Reshaping a nanobody against a phage terminase small subunit

The starting design is a nanobody that lies against a mostly helical surface of its target, the phage terminase small subunit from Neisseriaceae, chiefly through its CDR3 loop. All structures and binding outcomes here are computed, not measured.

Target: MSETKRPVGRPSIYTDELAHEICERLANGESLIQICRDPAMPSRETIRRWCDESSQFCGMYARAREQQAHYFVDEMIEIADKVVEDSAAVQKARLQIDTRKWAAAKLNKAAYGDGAEKIININASSKQVADLTDDELAAELAKHGLKS

Starting nanobody: EVQLLESGGGLVQAGDSLRLSCAASGRTISGYDMGWFRQAPGKEREFVAAISSSGGSTYYADSVKGRFTISRDNAKNTVYLQMNSLKPEDTAIYYCAAVFDLLGDEYLIPENYDYWGQGTQVTVSS

Structure prediction before any mutation:
């Protein structure tokens, strides 16, 4: 008694199908938290355990996370290209870009790391994102992405 | 399971420094991202700092940036929060937390962390 198919709990047994789905969703920019909110997906702790227990899965996961960094860089460029000339919209875009810069640097240190020296300080105290043209912002992002 | 125990809290004067420790047991913390949160009376628990499992990435709340430093020592299975230039506004219970592989602004949200310590009181008098 007590086992039910639908609400029993998350998958805890490794399968190639789940591993591929998790890594593919990560590489396409979906957050691990969003993936793990899906009751059909394993918990974060289960994924951590699979990484501990399987060097093959650990490698797949690491590559997916490095690929996720490239996805975020592409998103930053798109956000910069599409932001309208409106102060509130530019402030939101700045937050979105700053968050993704930090994430990309963590996820792929070889391509996007380098701590404070590589962080674009577009919205520093002397200059705000609202003061940059679309071309200037895109150029800053492309410069960091192109120097991978 | 990971069990977390904070220590190093106490009563200090404004301008003083204090170092908090978070000792982990049950499992090594080398695979976890670690965070510090704090909660003042009558307020919601708020983010203070986080450090990635590798130690290569850190994140700080704006209110503590430049004054607080998070670090980890995997050999001692311990995370630290060095708190300099303390202010009365820093008065709170400080909690250590652990989670697998968070990213960006996900670190800010207490509900995203899976393991929590009991907390240690820090009181800064003016």
């Amino acid at each position: 008694m007590s086992e039910t198919k639908r609400p029993v709990g998350r998958p805890s047994i490794y399968t190639d199908e789940l591993a591929h789905e998790i890594c593919e969703r990560l590489a396409n920019g979906e957050s691990l938290i969003q993936i793990c909110r899906d009751p059909a997906m394993p918990s974060r702790e289960t994924i951590r355990r699979w990484c501990d227990e399987s060097s093959q899965f650990c490698g797949m996961y690491a590559r997916a996370r490095e690929q996720q960094a490239h996805y975020f860089v592409d998103e930053m460029i798109e956000i910069a290209d599409k932001v309208v000339e409106d102060s509130a919209a530019v402030q939101k875009a700045r937050l979105q870009i700053d968050t993704r810069k930090w994430a990309a640097a963590k996820l792929n240190k070889a391509a996007y790391g380098d701590g404070a020296e590589k962080i674009i300080n577009i919205n520093a105290s002397s200059k705000q994102v609202a003061d940059l043209t679309d071309d200037e912002l895109a150029a800053e992002l492309a410069k960091h992405g192109l120097k991978s | 399971e990971v069990q977390l125990l904070e220590s190093g809290g106490g009563l200090v004067q404004a301008g003083d420094s204090l170092r908090l420790s978070c000792a982990a047991s049950g499992r090594t913390i080398s695979g976890y991202d670690m965070g510090w949160f704090r909660q003042a009376p009558g307020k919601e628990r708020e983010f203070v700092a986080a450090i990635s499992s590798s130690g290569g990435s850190t994140y700080y709340a704006d209110s503590v940036k430049g004054r607080f430093t998070i670090s980890r020592d995997n050999a001692k299975n311990t995370v630290y929060l060095q708190m300099n230039s303390l202010k009365p506004e820093d008065t709170a219970i400080y909690y250590c937390a652990a989670v697998f592989d968070l990213l960006g602004d996900e670190y800010l949200i207490p509900e995203n962390y899976d393991y929590w310590g009991q907390g240690t009181q820090v009181t800064v008098s003016s």

Numbering runs sequentially along each chain, without an antibody scheme. In CDR3, Phe100 nestles among target Leu32, Arg44, Ile47, Arg48 and Tyr61, while Asp101 forms salt bridges with target Arg65 and Lys106. CDR1 reaches target Glu45, Arg48 and Lys106, and CDR2 touches target Trp102. Each trial makes replacements in the template, the best nanobody so far.

Q: What do R27L in CDR1 and S57N and Y59D in CDR2 do?

A: They are predicted to be strongly deleterious. Binder Arg27 pairs with target Glu45, and Tyr59 rests on target Trp102. Losing that charge and ring may matter, but the variant cannot be placed reliably.

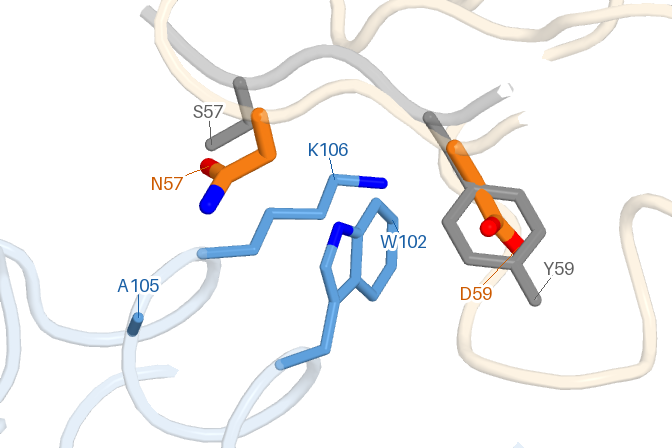
S57N and Y59D, with old side chains gray, new ones orange, and target Trp102, Ala105 and Lys106 blue. Each close-up shows one of several predicted models, with close polar atoms joined by dashes; a bond that most other predictions lack is treated as absent in the text.

Q: How does S57T fare with V99G and Y107F in CDR3?

A: It scores far below the template, with no dependable pose. Glycine removes the side chain touching target Arg44, and phenylalanine lacks a hydroxyl to bond with target Lys106; either could contribute.

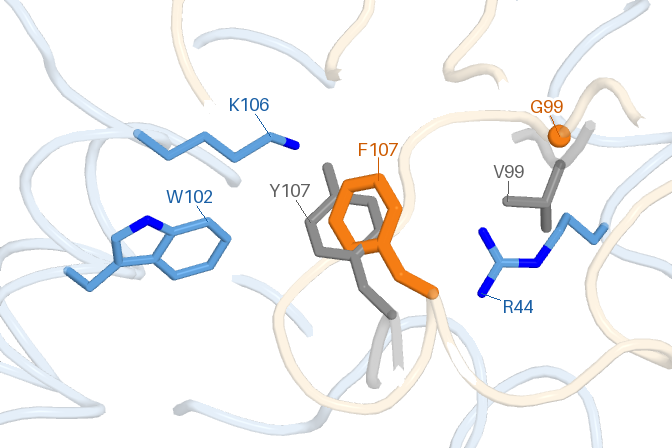
Y107F and V99G beside target Arg44, Trp102 and Lys106.

Q: What follows from L103P and I109R in CDR3?

A: Predicted binding is much weaker. Binder Leu103 lies against target Phe72, Lys106 and Leu107, while binder Ile109 has no lasting contact. The new placement is uncertain, so neither replacement can be singled out.

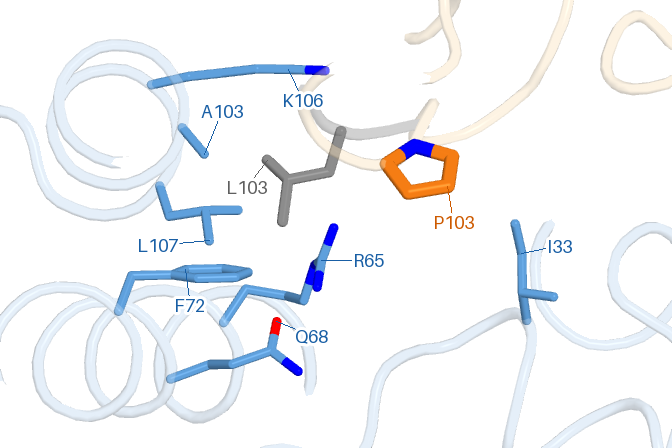
L103P among target Phe72, Lys106 and Leu107.

Q: What about F100W, L103I and Y107L, all in CDR3?

A: The set is predicted to be neutral and is not kept. Tryptophan occupies much the same pocket, trading target Arg44 for Cys51, and isoleucine still meets target Phe72 and Leu107. Binder Leu107 gives up the hydrogen bond to target Lys106 but touches Trp102, so gains and losses may balance.

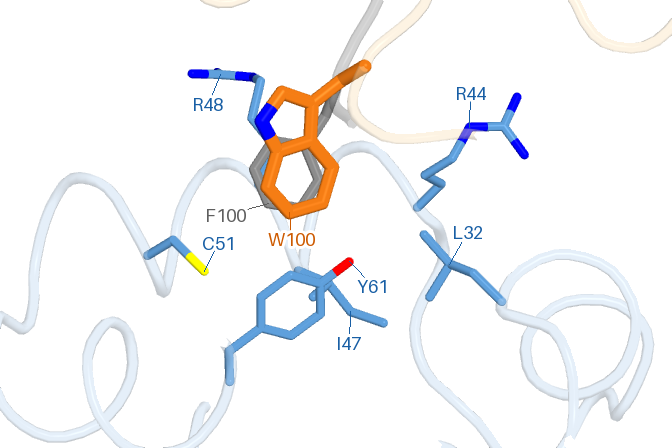
F100W with target Leu32, Arg44, Cys51 and Tyr61.

Q: And if Y107L comes with L103E?

A: This scores level with the template, which stays. Binder Glu103 forms a salt bridge with target Arg65 and hydrogen bonds to Gln68 and the Leu32 backbone, while the leucine again meets target Trp102. Polar partners apparently let a charge sit beside this hydrophobic patch.

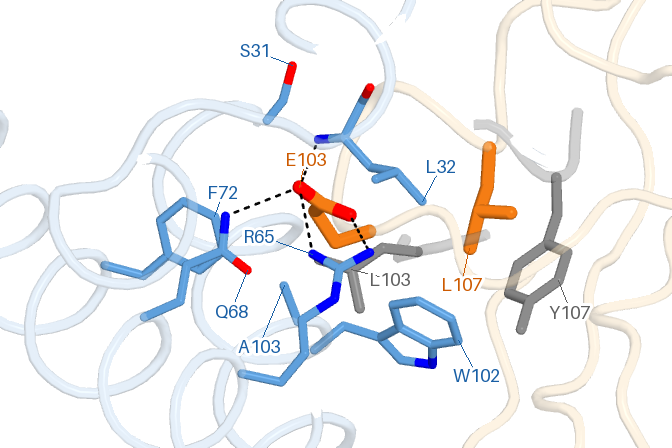
L103E and Y107L near target Arg65, Gln68 and Trp102.

Q: How do R27H and D101Q compare?

A: The pair is predicted to be deleterious. Binder Gln101 still hydrogen-bonds to target Tyr61 and Arg65 but cannot form salt bridges, and binder His27 loses the pairing with target Glu45. Hydrogen bonds alone may not make up for the missing charges.

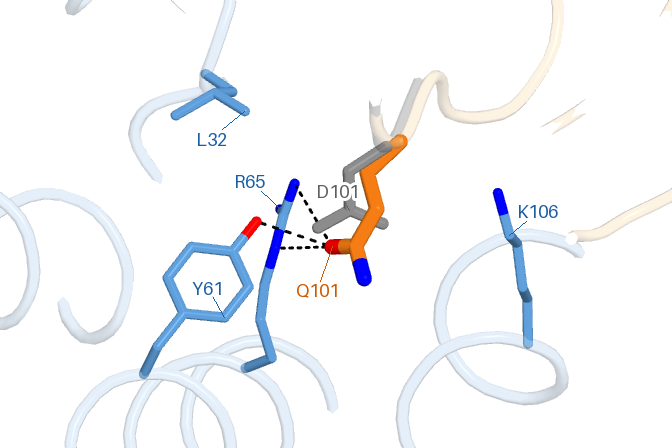
D101Q facing target Tyr61, Arg65 and Lys106.

Q: What happens with Y32V and D33E in CDR1, plus Y107F?

A: The variant scores below the template. Valine gives up the tyrosine's hydrogen bonds to target Glu45 and Arg48, and in a shifted pose binder Phe100 loses target Leu32 and Arg44. These losses seem to dominate, although the glutamate keeps the bridge to target Lys106 and the new phenylalanine meets target Thr99 and Trp102.

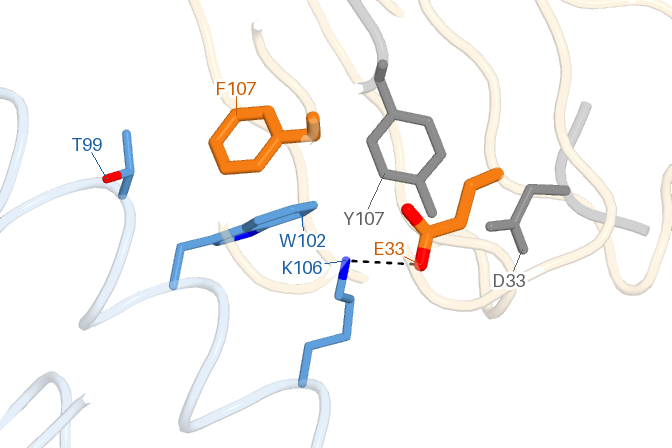
Y107F and D33E beside target Thr99, Trp102 and Lys106.

Q: Where do Y59F, L103V and E106R lead?

A: To weaker predicted binding and an unreliable pose. Valine shortens a hydrophobic contact, and arginine reverses a charge next to target Ile33. Added positive charge may suit this basic site poorly.

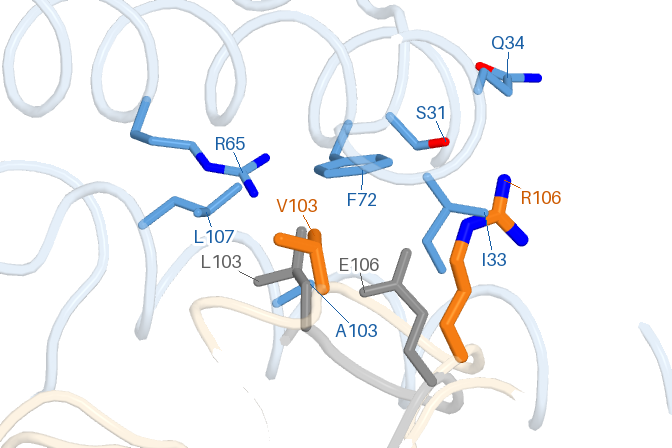
L103V and E106R near target Ile33, Arg65 and Phe72.

Q: What is the effect of R27Q and Y32F with D105L in CDR3?

A: They are predicted to be beneficial, and this variant becomes the template. Binder Asp105 only grazes target Thr99 and Trp102, whereas leucine settles against them, plausibly a better match for the aromatic surface. Binder Phe32 stays on target Arg48, though Gln27 loses the bridge to target Glu45. The pose also shifts, bringing binder residues 58 to 60 against target Glu117 and Lys118, so no single replacement earns the credit.

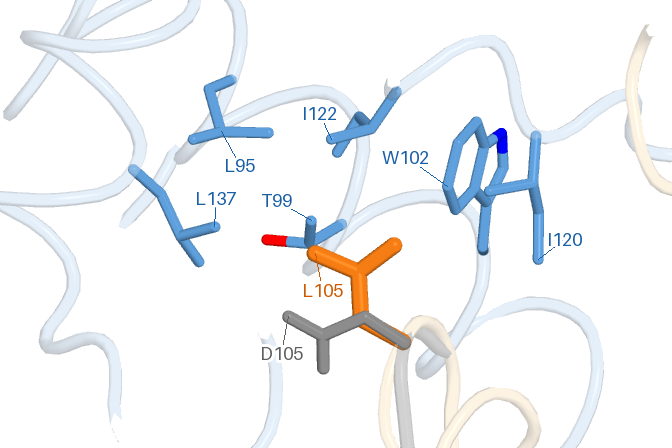
D105L near target Thr99 and Trp102, with the old binder laid onto the new pose.

Q: What comes of Q27R, L103P and L105D?

A: The design scores far below the new template and has no trustworthy placement. Restoring aspartate removes the leucine lying on target Thr99 and Trp102, a possible cost that cannot be separated from the other replacements.

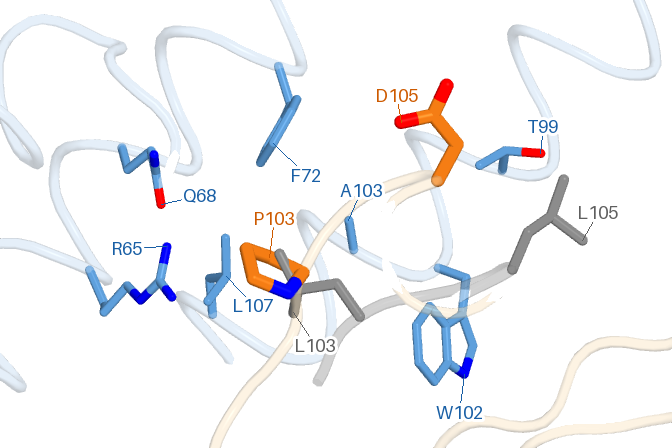
L103P and L105D with target Thr99, Trp102, Ala103 and Leu107.

Q: How does CDR3 respond to F100Y, L102I and N112E?

A: The variant is predicted to bind much more weakly. In the template, Phe100 fills its pocket while Leu102 and Asn112 both touch target Ile33. An added hydroxyl, altered branching or new charge could disturb this cluster, but the pose is too uncertain to tell.

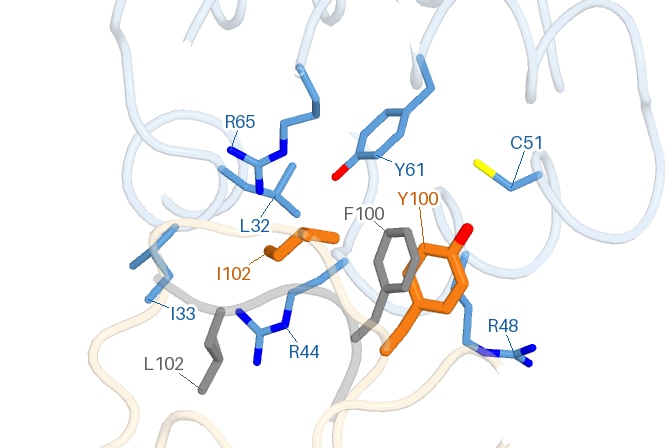
F100Y and L102I, laid onto the template's pose, near target Leu32, Ile33 and Tyr61.

Q: What if F32Y accompanies L103P and L105D?

A: The combination is predicted to be strongly deleterious. Binder Tyr32 regains a hydrogen bond to target Arg48, but binder Pro103 and Asp105 only brush the surface. The pose moves and loses target Glu117 and Lys118. Looser packing probably outweighs the recovered bond.

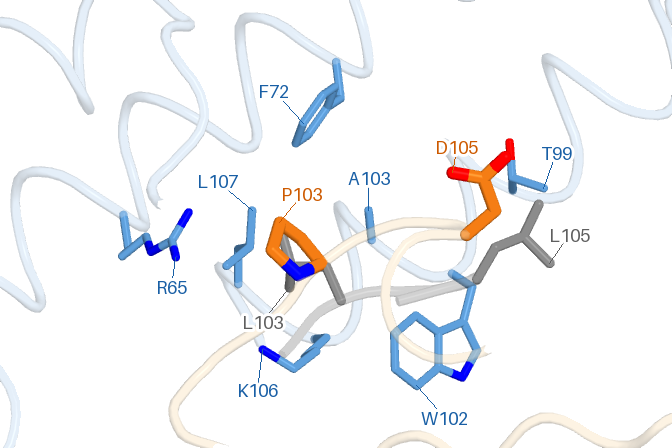
L103P and L105D beside target Arg65, Thr99, Ala103 and Lys106.

Q: How do F100M, E106Y and I109T perform in CDR3?

A: They score far below the template. Methionine takes the ring out of the pocket, tyrosine removes a charge beside target Ile33, and threonine replaces an isoleucine now touching target Ser126, Val129 and Ala130. Without a reliable pose, the cause stays open.

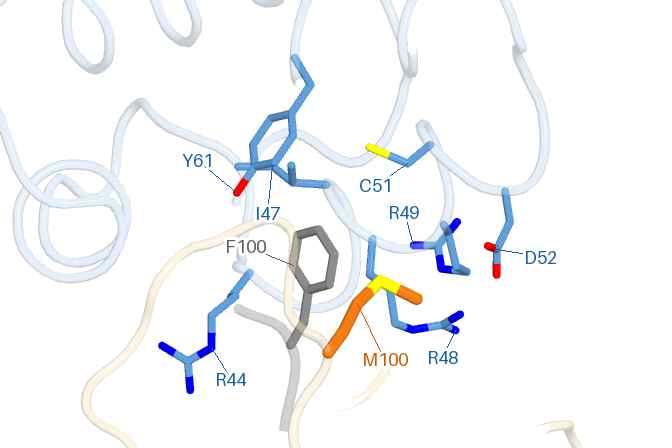
F100M, laid onto the template's pose, among target Arg44, Arg48 and Tyr61.

Q: What do G104L and I109V bring to the same loop?

A: The variant is predicted to bind more weakly. Leucine adds packing against target Thr99, Trp102 and Ile120, while valine retains only target Ala130. Binder contacts elsewhere slide from target Glu117 and Lys118 to residues 121 to 123. This mixed exchange does not clearly explain the drop.

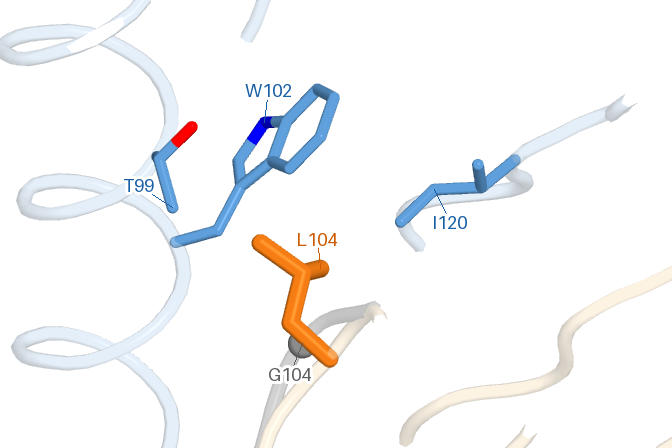
G104L with target Thr99, Trp102 and Ile120.

Q: What results from L103P with Y107A?

A: The design is predicted to bind much more tightly and becomes the template. Binder Pro103 sits against target Arg65, Ala103 and Leu107. Alanine loses the tyrosine's hydrogen bond to target Lys106 but touches Trp102. The pose shifts away from target Glu117 and Lys118, and binder Ala50 and Ser57 reach target Trp102, the serine through a hydrogen bond. Removing the bulky tyrosine may let CDR2 approach. The earlier proline variants all carry Asp105 and Tyr107, suggesting that proline's effect depends on its neighbours.

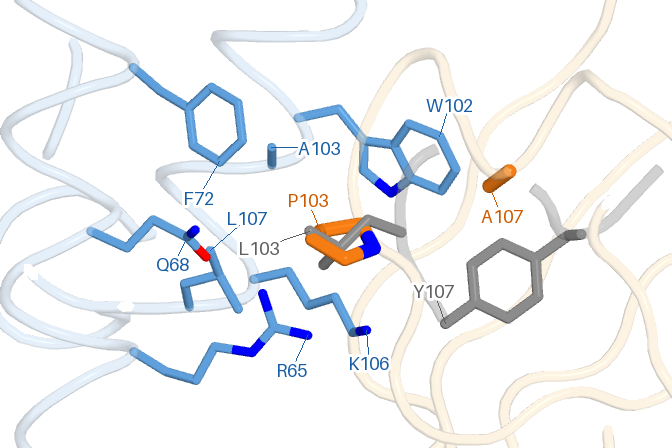
L103P and Y107A among target Arg65, Trp102, Ala103 and Leu107.

Q: How do D101L and P103M fare?

A: They are predicted to be strongly deleterious and are not kept. Leucine cannot reproduce the aspartate's salt bridges to target Arg65 and Lys106 or its hydrogen bond to Tyr61. That is a likely cost, though the pose is unresolved and methionine may contribute.

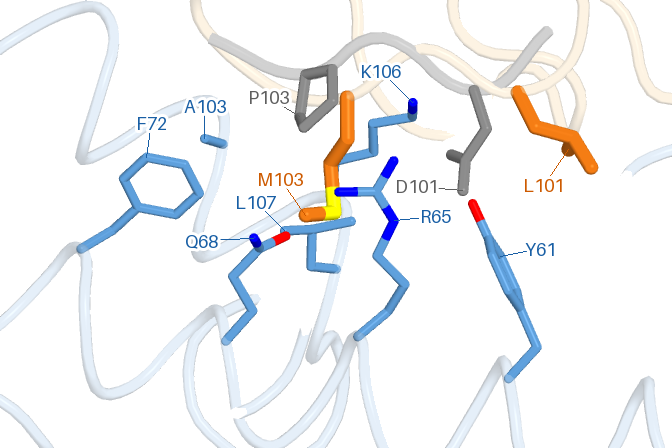
P103M and D101L, laid onto the template's pose, near target Tyr61, Arg65 and Lys106.

The best design carries R27Q, Y32F, L103P, D105L and Y107A. It scores far above the start, and its interface is confidently modelled.

Final nanobody: EVQLLESGGGLVQAGDSLRLSCAASGQTISGFDMGWFRQAPGKEREFVAAISSSGGSTYYADSVKGRFTISRDNAKNTVYLQMNSLKPEDTAIYYCAAVFDLPGLEALIPENYDYWGQGTQVTVSS

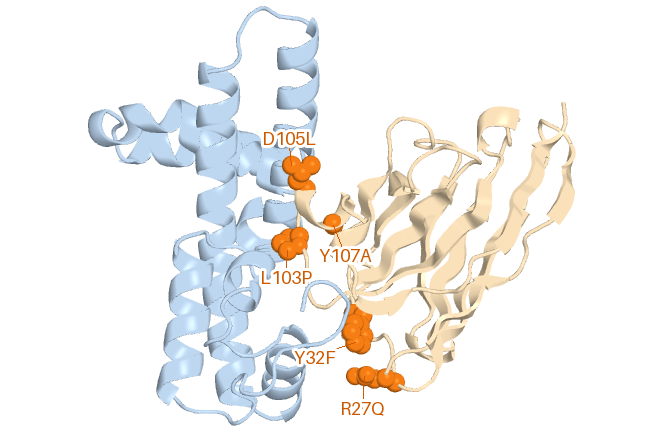
The whole final complex, with the target pale blue, the binder pale orange and side chains that differ from the start as orange spheres.

The predictions favor an aromatic residue at binder position 100, in the pocket lined by target Leu32, Ile47, Arg48 and Tyr61. Phenylalanine serves, and tryptophan appears tolerated. They also favor acids opposite the target's basic residues, notably binder Asp101 facing target Arg65 and Lys106. In the final model, binder Asp33, Asp62 and Asp114 also pair with target Lys106, Arg94 and Arg44, respectively.

Around target Thr99 and Trp102, the favored binder surface is largely nonpolar: Leu105, a small Ala107, Leu108 and the ring of Tyr59. Binder Pro103 is favored in that company, but scores poorly alongside Asp105 and Tyr107. The predictions argue against removing the charge at 101, removing the ring at 100, or assuming that added bulk, as at 104, will help. Because every trial combines replacements, these preferences for single positions remain inferences.